Researcher: The target is the tRNA threonylcarbamoyladenosine biosynthesis protein TsaE, from the Parcubacteria group.

Target sequence: MFERLEIVTKTADETKKTAAALGIELKRERRQINALIIALEGHLGSGKTTFIQGLAEGMGVKENVLSPTFLILKQFFLKSGRYKNLYHIDAYRLKNPGEMIELGFKDLINDPENIIVIEWADKIRKILLKDTIWIKFYNLGGDKRKILINLKLKIQNSKP

Starting binder, the first parent sequence: MDEENKQQRKQAKEVVEEFKDSDDPETRAELASIKKELKKFDKAAEKNDEDDVFAVILVLILLIIHLILRRRVRVIDDDDD

In silico complex, binder last:
Amino acid sequence: MFERLEIVTKTADETKKTAAALGIELKRERRQINALIIALEGHLGSGKTTFIQGLAEGMGVKENVLSPTFLILKQFFLKSGRYKNLYHIDAYRLKNPGEMIELGFKDLINDPENIIVIEWADKIRKILLKDTIWIKFYNLGGDKRKILINLKLKIQNSKP
Amino acid sequence: MDEENKQQRKQAKEVVEEFKDSDDPETRAELASIKKELKKFDKAAEKNDEDDVFAVILVLILLIIHLILRRRVRVIDDDDD
Repeated sequence: MFERLEIVTKTADETKKTAAALGIELKRERRQINALIIALEGHLGSGKTTFIQGLAEGMGVKENVLSPTFLILKQFFLKSGRYKNLYHIDAYRLKNPGEMIELGFKDLINDPENIIVIEWADKIRKILLKDTIWIKFYNLGGDKRKILINLKLKIQNSKP
Repeated sequence: MDEENKQQRKQAKEVVEEFKDSDDPETRAELASIKKELKKFDKAAEKNDEDDVFAVILVLILLIIHLILRRRVRVIDDDDD
């Protein structure tokens, strides 16, 4: 079973377009108990912020989406579909996952109407759901990026 | 054909091969869509139309993601976390 998909983008516009299309598709996933979590990792300048701008646009966010580095968390309302909220979290400044818990992260992830997009998510990997979608970014020089999307199937046996 | 484009084409072919014997009508329809986009990819690549090639690759990736997401099991029984 394929669990990892790779796309190479040659410009920031291609990265943003890729993210927008992915945002449309990811909104289709039905959640029953927990939020949809999209975790981004990669070095500084690897394209995460450009990707989040595109992703938010694909999900229908009209506002400018800026990394909430000092605020840690920002909420956007979604007008249609299964999800009501998009939360943009920037974990860059967190000292440990416990700080995220103190901000009420457990309540956010226990709400199936939430989509949660997390920059620097590796810093809080320990508290993320097992079915988190992980997206890793690689800077290939200039505006060229490699984007690796990890879509894990759960261990549960299920009938077709 | 660009080296990155060859890899992305290969990914789509591997998905088709993985699910080629599925009895599920919805899976068969999804594979037909992927095969159709692969033909568009080859046509765009032959013309050296980089914008068309990128657009087709993006559609291919989304079709594969849709197929995988439809098969994801949401139920998590994990008492260790």

Every structure and every binding effect discussed here is computed; none has been measured.

Researcher: What would you expect E14A + E18R + F54M + R72F to do to the strength of binding, if anything?

Modeller: Probably weaken it, so the parent sequence stays. In the parent, R72 on helix 3 forms a salt bridge with the target's E29, H-bonds to the backbone of D131 and lies against K152 and L153. F54, also on helix 3, covers the target's E14, while E18 on helix 1 H-bonds to the backbone of M1. The binder's own E14 only grazes F2. The mutant has no reliable predicted placement, so its new contacts can't be read. One likely factor is that phenylalanine has no charge to offer E29.

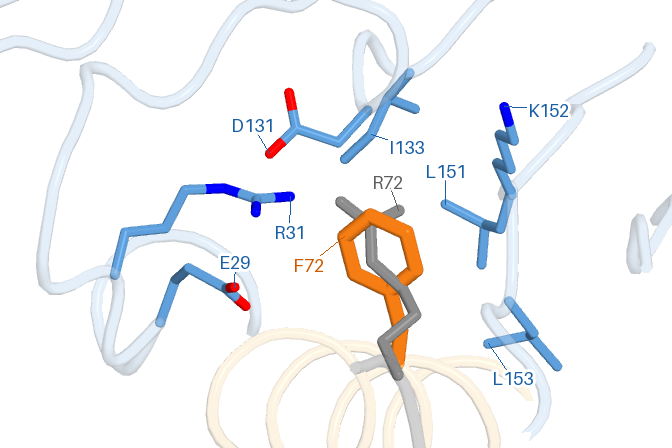
R72F beside the target's E29, D131 and L153, with the old side chain in gray, the new one in orange and the target's residues in blue. Only one of the repeated predictions is pictured each time, with dashes for its possible hydrogen bonds; the text goes by what most predictions agree on, which may be fewer bonds.

Researcher: Verdict on E14P + L58V + I65S?

Modeller: Detrimental, by prediction, and the parent sequence is kept. On helix 3, I65 nestles against the target's L5, L22 and L151; S65 loses L22 and only skims the other two. V58 touches T18 and A21 more loosely than L58 does. On helix 1, P14 gains contact with F2. Small, polar serine is probably a poor filler for such a greasy patch, though the three replacements can't be separated.

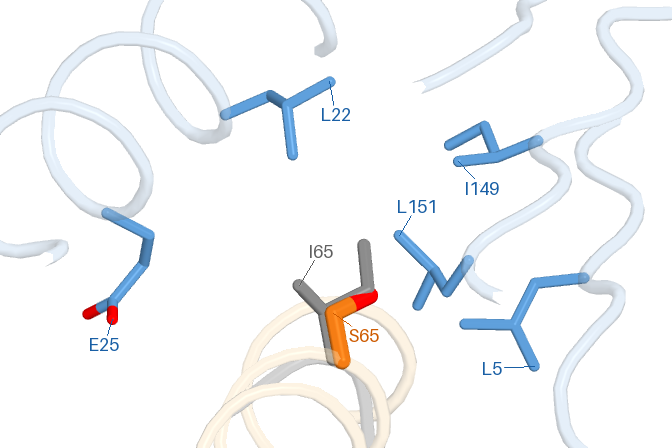
I65S, shown with the target's L5, L22, I149 and L151.

Researcher: I'm deciding whether to order the E4A + I68T + R72M mutant. Does it bind better or worse than the parent sequence?

Modeller: Much worse, according to the predictions, so the parent sequence remains. E4, on helix 1, pairs its charge with the target's K144 and rests on V8. I68, on helix 3, sits against F2 and L151, and R72 makes the contacts already described. No trustworthy pose emerges for the mutant. Alanine can't answer the charge of K144, which may contribute, but the other two replacements may matter as much.

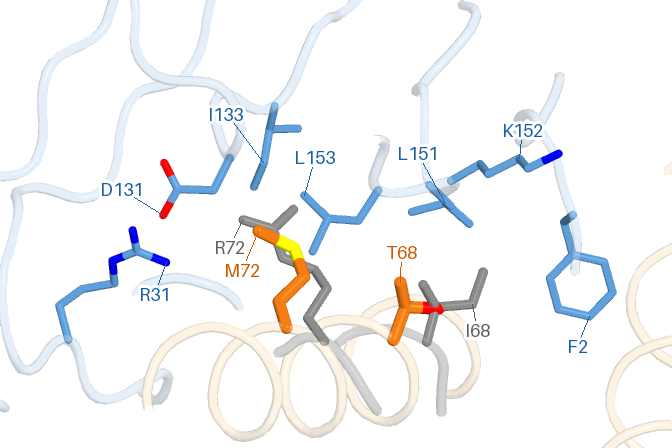
I68T and R72M, with the target's F2, D131, L151 and L153 among the residues drawn.

Researcher: Is binding gained or reduced with H66Y + L69S + R74Q?

Modeller: Reduced, the model predicts, and the parent sequence holds. All three positions are on helix 3. H66 H-bonds to the target's E25; Y66 gives that up but lies across E25 and R28. L69 leans on E29, whereas S69 holds nothing steadily. Position 74 has no lasting contact either way. Elsewhere, I57 comes away from I7 and I65 from L151. Serine is probably too short and polar to do leucine's job.

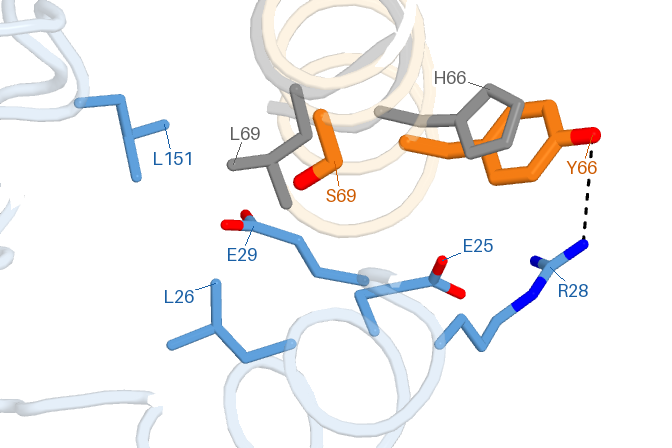
H66Y and L69S, near the target's E25, R28 and E29.

Researcher: In which direction does E4D + I68M push binding?

Modeller: Upward, by prediction, so this mutant becomes the parent sequence. D4 keeps both of E4's contacts, the salt bridge with the target's K144 and the packing against V8. M68 still covers F2 and L151, and adds E3. F54 and L58 both reach K17, although I57 loses I7 and I65 loses L151. Methionine's long, greasy side chain plausibly suits this patch, but the pair arrives together and neither gets sole credit.

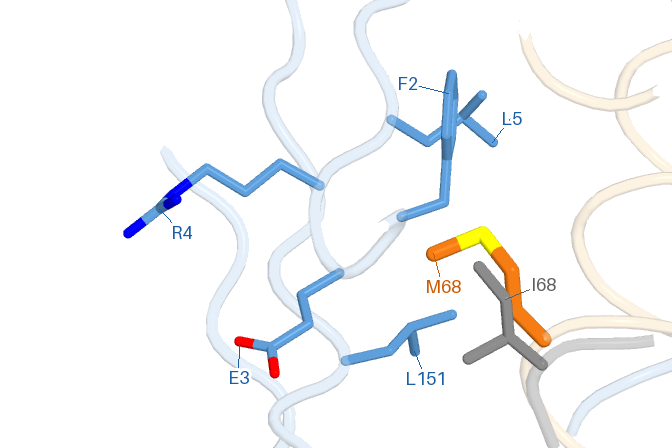
I68M, with the target's F2, E3, L5 and L151.

Researcher: Relative to the parent sequence, would Q8R + L62N + R72I + I76E be expected to raise or lower binding?

Modeller: Lower it, most likely, and by a lot; the parent sequence stands. Q8, on helix 1, H-bonds to the backbone of the target's E6. On helix 3, L62 rests on E25, I76 on K154, and R72 now forms salt bridges with both E29 and D131. The mutant's placement is too uncertain to show what replaces these contacts. Isoleucine at 72 leaves two acidic partners unanswered, a probable part of the loss.

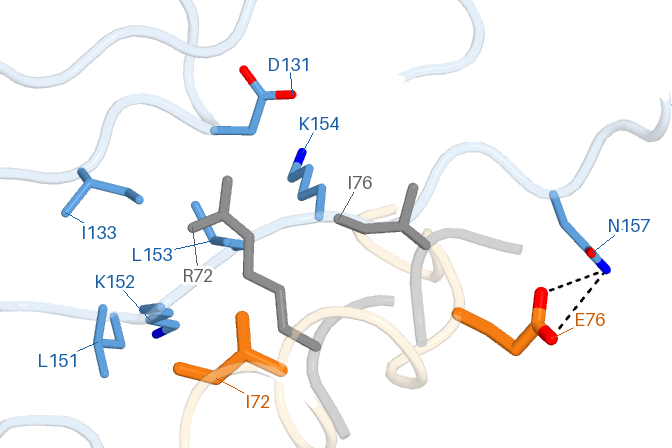
R72I and I76E, with the target's D131, L153 and K154 among the residues drawn.

Researcher: What effect on binding strength do you expect from V15R + I64M + R71W + R72L?

Modeller: A probable weakening, so the parent sequence is unchanged. On helix 1, R15 swaps V15's packing on the target's F2 for a salt bridge with E3 and an H-bond to the backbone of R4. On helix 3, M64 stays on L5, and W71 spreads over L153, K159 and P160. L72 keeps L153 but loses the salt bridges and backbone H-bonds of R72. The whole pose also shifts. The new contacts apparently don't repay the lost charge pairing.

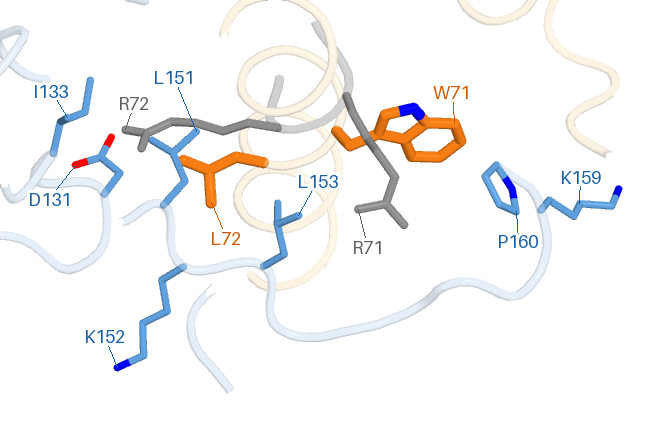
R71W and R72L, with the target's D131, L153, K159 and P160.

Researcher: Verdict on D4H + Q11N + R72F + V73S?

Modeller: Strongly detrimental, by prediction; the parent sequence carries on. D4 is the salt-bridge partner of the target's K144. Q11, also on helix 1, sits on F2 and L5 and H-bonds to the backbone of E6. On helix 3, R72 bonds around E29 and D131, while V73 only grazes E29. The mutant's pose can't be trusted. Histidine lacks aspartate's negative charge, so K144 probably loses its partner.

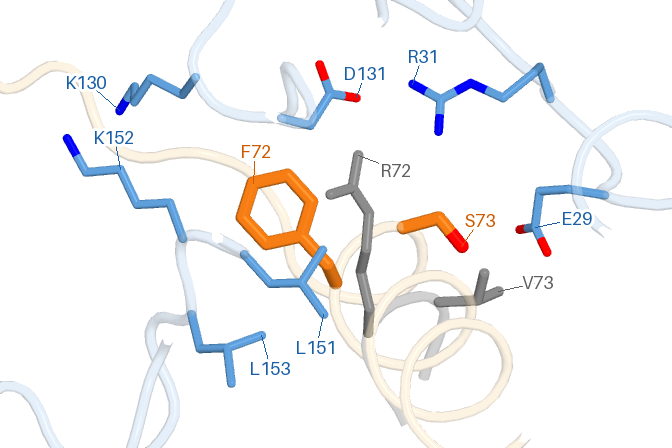
R72F and V73S, with the target's E29, D131 and L153 among the residues drawn.

Researcher: Would an E18L + L62E mutant bind better or worse than the parent sequence?

Modeller: Worse, on the predictions, so the parent sequence is retained. L18 gives up E18's H-bond to the backbone of the target's M1 and its packing there, merely brushing F2. E62, on helix 3, still lies against E25, but now sets one negative charge beside another. That repulsion is a likely contributor. M68 also loses E3.

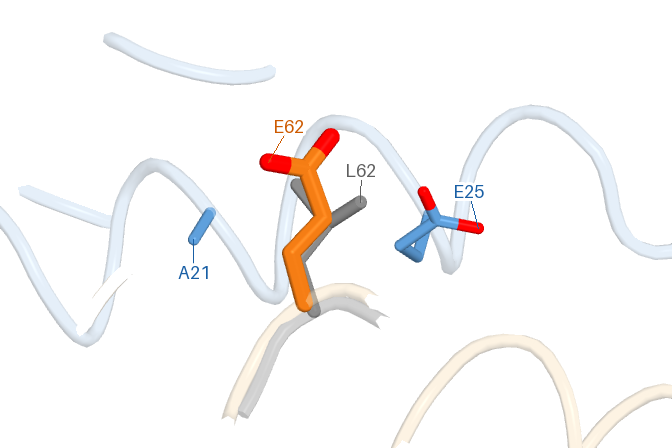
L62E, with the target's A21 and E25.

Researcher: Is binding gained or reduced with I65F + H66K + D77L?

Modeller: Gained, and by a large margin in the predictions; this mutant is the new parent sequence. F65 keeps I65's contacts with the target's L5, L22 and E25 and adds L26, I149 and L151. K66 loses H66's H-bond to E25 but stays against it, with R28's like charge nearby. L77 makes no steady contact, as D77 didn't. R72 loses its salt bridge with E29, yet the mutant still gains. The larger aromatic ring probably fills the greasy patch better.

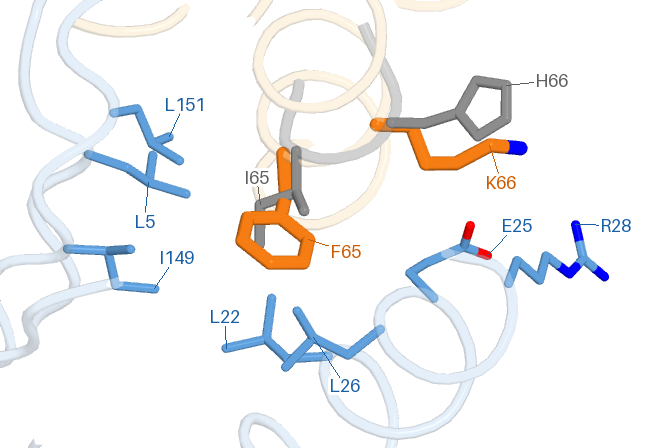
I65F and H66K, with the target's L5, L22, L26, R28 and I149 among the residues drawn.

Researcher: In which direction does Q7N + E14Q + I76L push binding?

Modeller: Nowhere, as predicted, so the parent sequence stays. On helix 1, N7 loses Q7's light touch on the target's E6, and Q14 just reaches F2. On helix 3, L76 skims D131. E18 and R71 each gain an H-bond to the backbone of F2, while N5 loses one to K10. These small changes may simply offset one another.

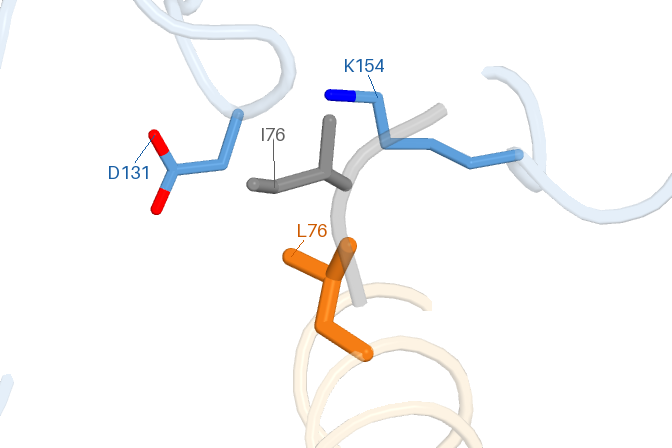
I76L, with the old binder laid onto the new pose and the target's D131 and K154 drawn.

Researcher: Would F54I + L58I + D78G be expected to raise or lower binding?

Modeller: Neither; the predicted binding is about the same, and the parent sequence is kept. All three sit on helix 3. I54 holds the target's E14 but drops K17, and I58 lightly touches K17, T18 and A21 where L58 rests on T18. Position 78 is idle both ways. E50 gains a salt bridge with K10. The replacements at 54 and 58 remain greasy, which may be why little changes.

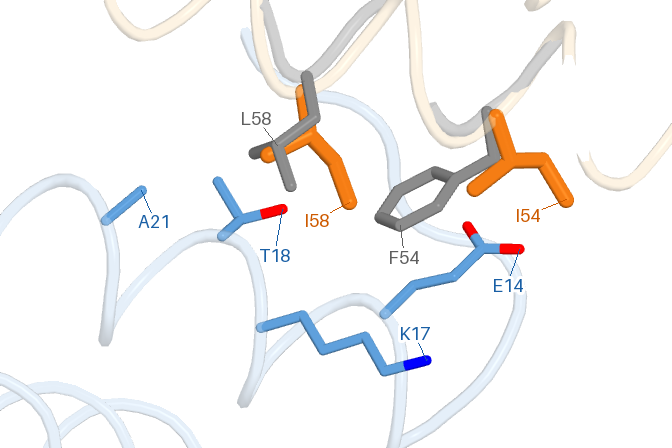
F54I and L58I, with the target's E14, K17, T18 and A21.

Researcher: What would I76L + D81S do to binding strength, if anything?

Modeller: Probably nothing, so the parent sequence remains. Neither I76, on helix 3, nor D81, in the tail loop, has a lasting contact with the target, and neither replacement finds one. With so little touching, a flat result is unsurprising.

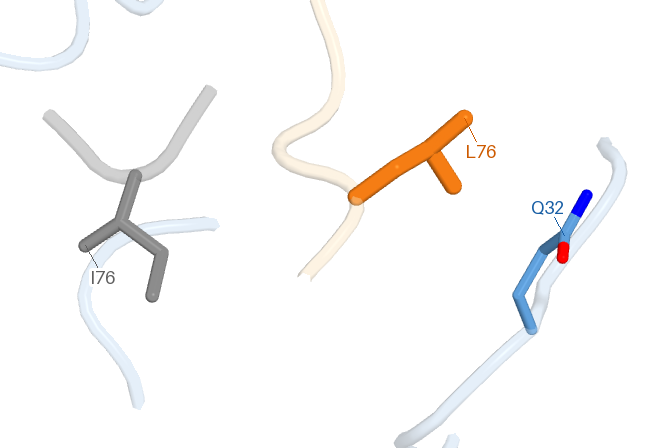
I76L, with the old binder laid onto the new pose and the target's Q32 drawn.

Researcher: Verdict on D23Q + L69I + V73A?

Modeller: Neutral, by prediction; the parent sequence holds. Position 23, in a loop, stays clear of the target. On helix 3, I69 keeps L69's light touches on E29, I133 and L151 but misses L26. A73 grazes E29 where V73 grazes I155. Isoleucine is about as greasy and bulky as leucine, which fits the small effect.

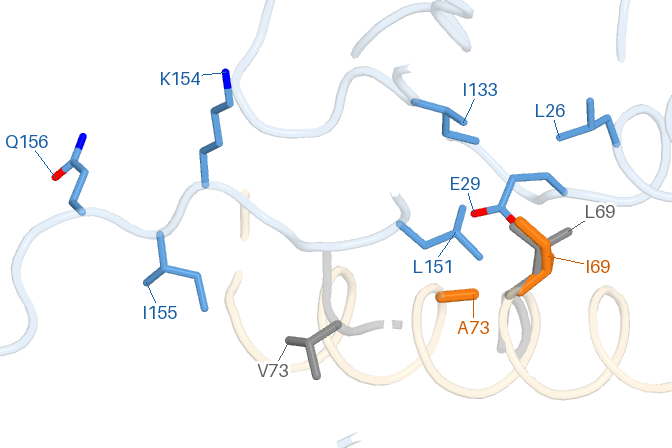
L69I and V73A, with the target's L26, E29, I133 and I155 among the residues drawn.

Researcher: Does the Q7N + Q8M + F54W + V73Q mutant bind better or worse than the parent sequence?

Modeller: Better, the model predicts, so it takes over as the parent sequence. On helix 1, N7 still just touches the target's E6, and M8 trades Q8's H-bond to the backbone of E6 for packing on I7. On helix 3, W54 stays on E14 but leaves K17, while Q73 settles on E29 and R30 and H-bonds to R30's backbone. Q73's polar side chain can make an H-bond that valine's cannot, a plausible help, but the four replacements aren't separated.

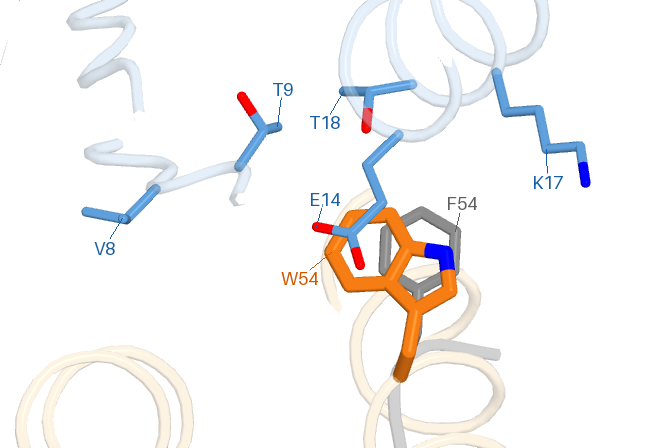
F54W, with the target's V8, T9, E14, K17 and T18.

Researcher: Is binding gained or reduced with E18M + L62V?

Modeller: Neither; it is predicted to be unchanged, and the parent sequence stays. M18 keeps E18's packing on the target's M1 and F2 but loses the H-bond to F2's backbone. V62 keeps E25 and lets go of A21. Both new side chains are greasy and hold most of the old packing, which may explain the small effect.

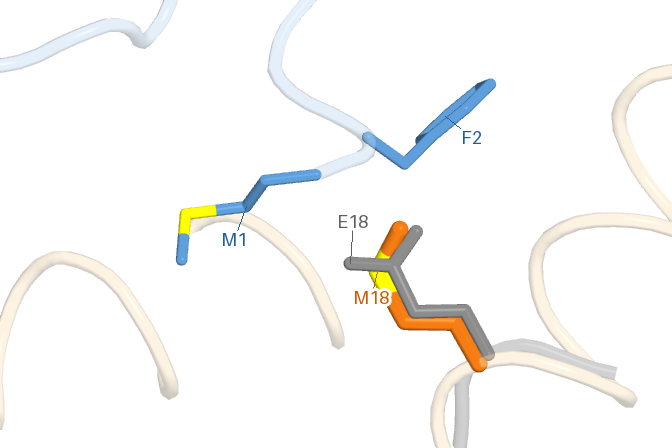
E18M, with the target's M1 and F2.

Researcher: Which sequence comes out best overall?

Modeller: The one combining E4D, Q7N, Q8M, F54W, I65F, H66K, I68M, V73Q and D77L, predicted to bind far better than the starting binder.

Best design: MDEDNKNMRKQAKEVVEEFKDSDDPETRAELASIKKELKKFDKAAEKNDEDDVWAVILVLILLIFKLMLRRRQRVILDDDD

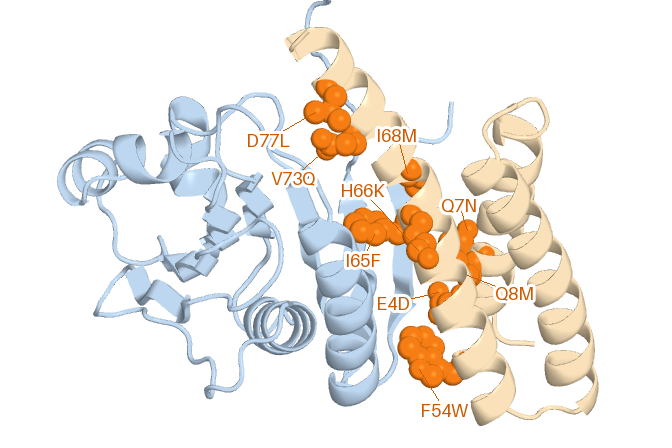
The whole final complex, with the target pale blue, the binder pale orange and the side chains that differ from the start as orange spheres.

Researcher: So what does this target want from a binder?

Modeller: Every mutant carries several replacements, so these are leanings, not isolated effects. The predictions favor a greasy face on helix 3: a large aromatic at 65 against the target's L5, L22, L26, I149 and L151, and methionine at 68 over F2 and L151. Serine at 65 and threonine at 68 appear only in weakened mutants. Leucine or isoleucine serves at 58 and 69, and leucine or valine at 62, where glutamate would face E25.

Charge matters at the edges. An acid at 4 suits K144; alanine and histidine there both come with large losses. Arginine at 72 is worth keeping, since every mutant that replaces it with a greasy residue is weakened, even though its salt bridge with E29 proves dispensable. Glutamine at 73 can bond to R30's backbone. Position 18 tolerates methionine in one pairing, but leucine and arginine there come with losses. Positions 76 and 81 offer little: swapping them together changes almost nothing.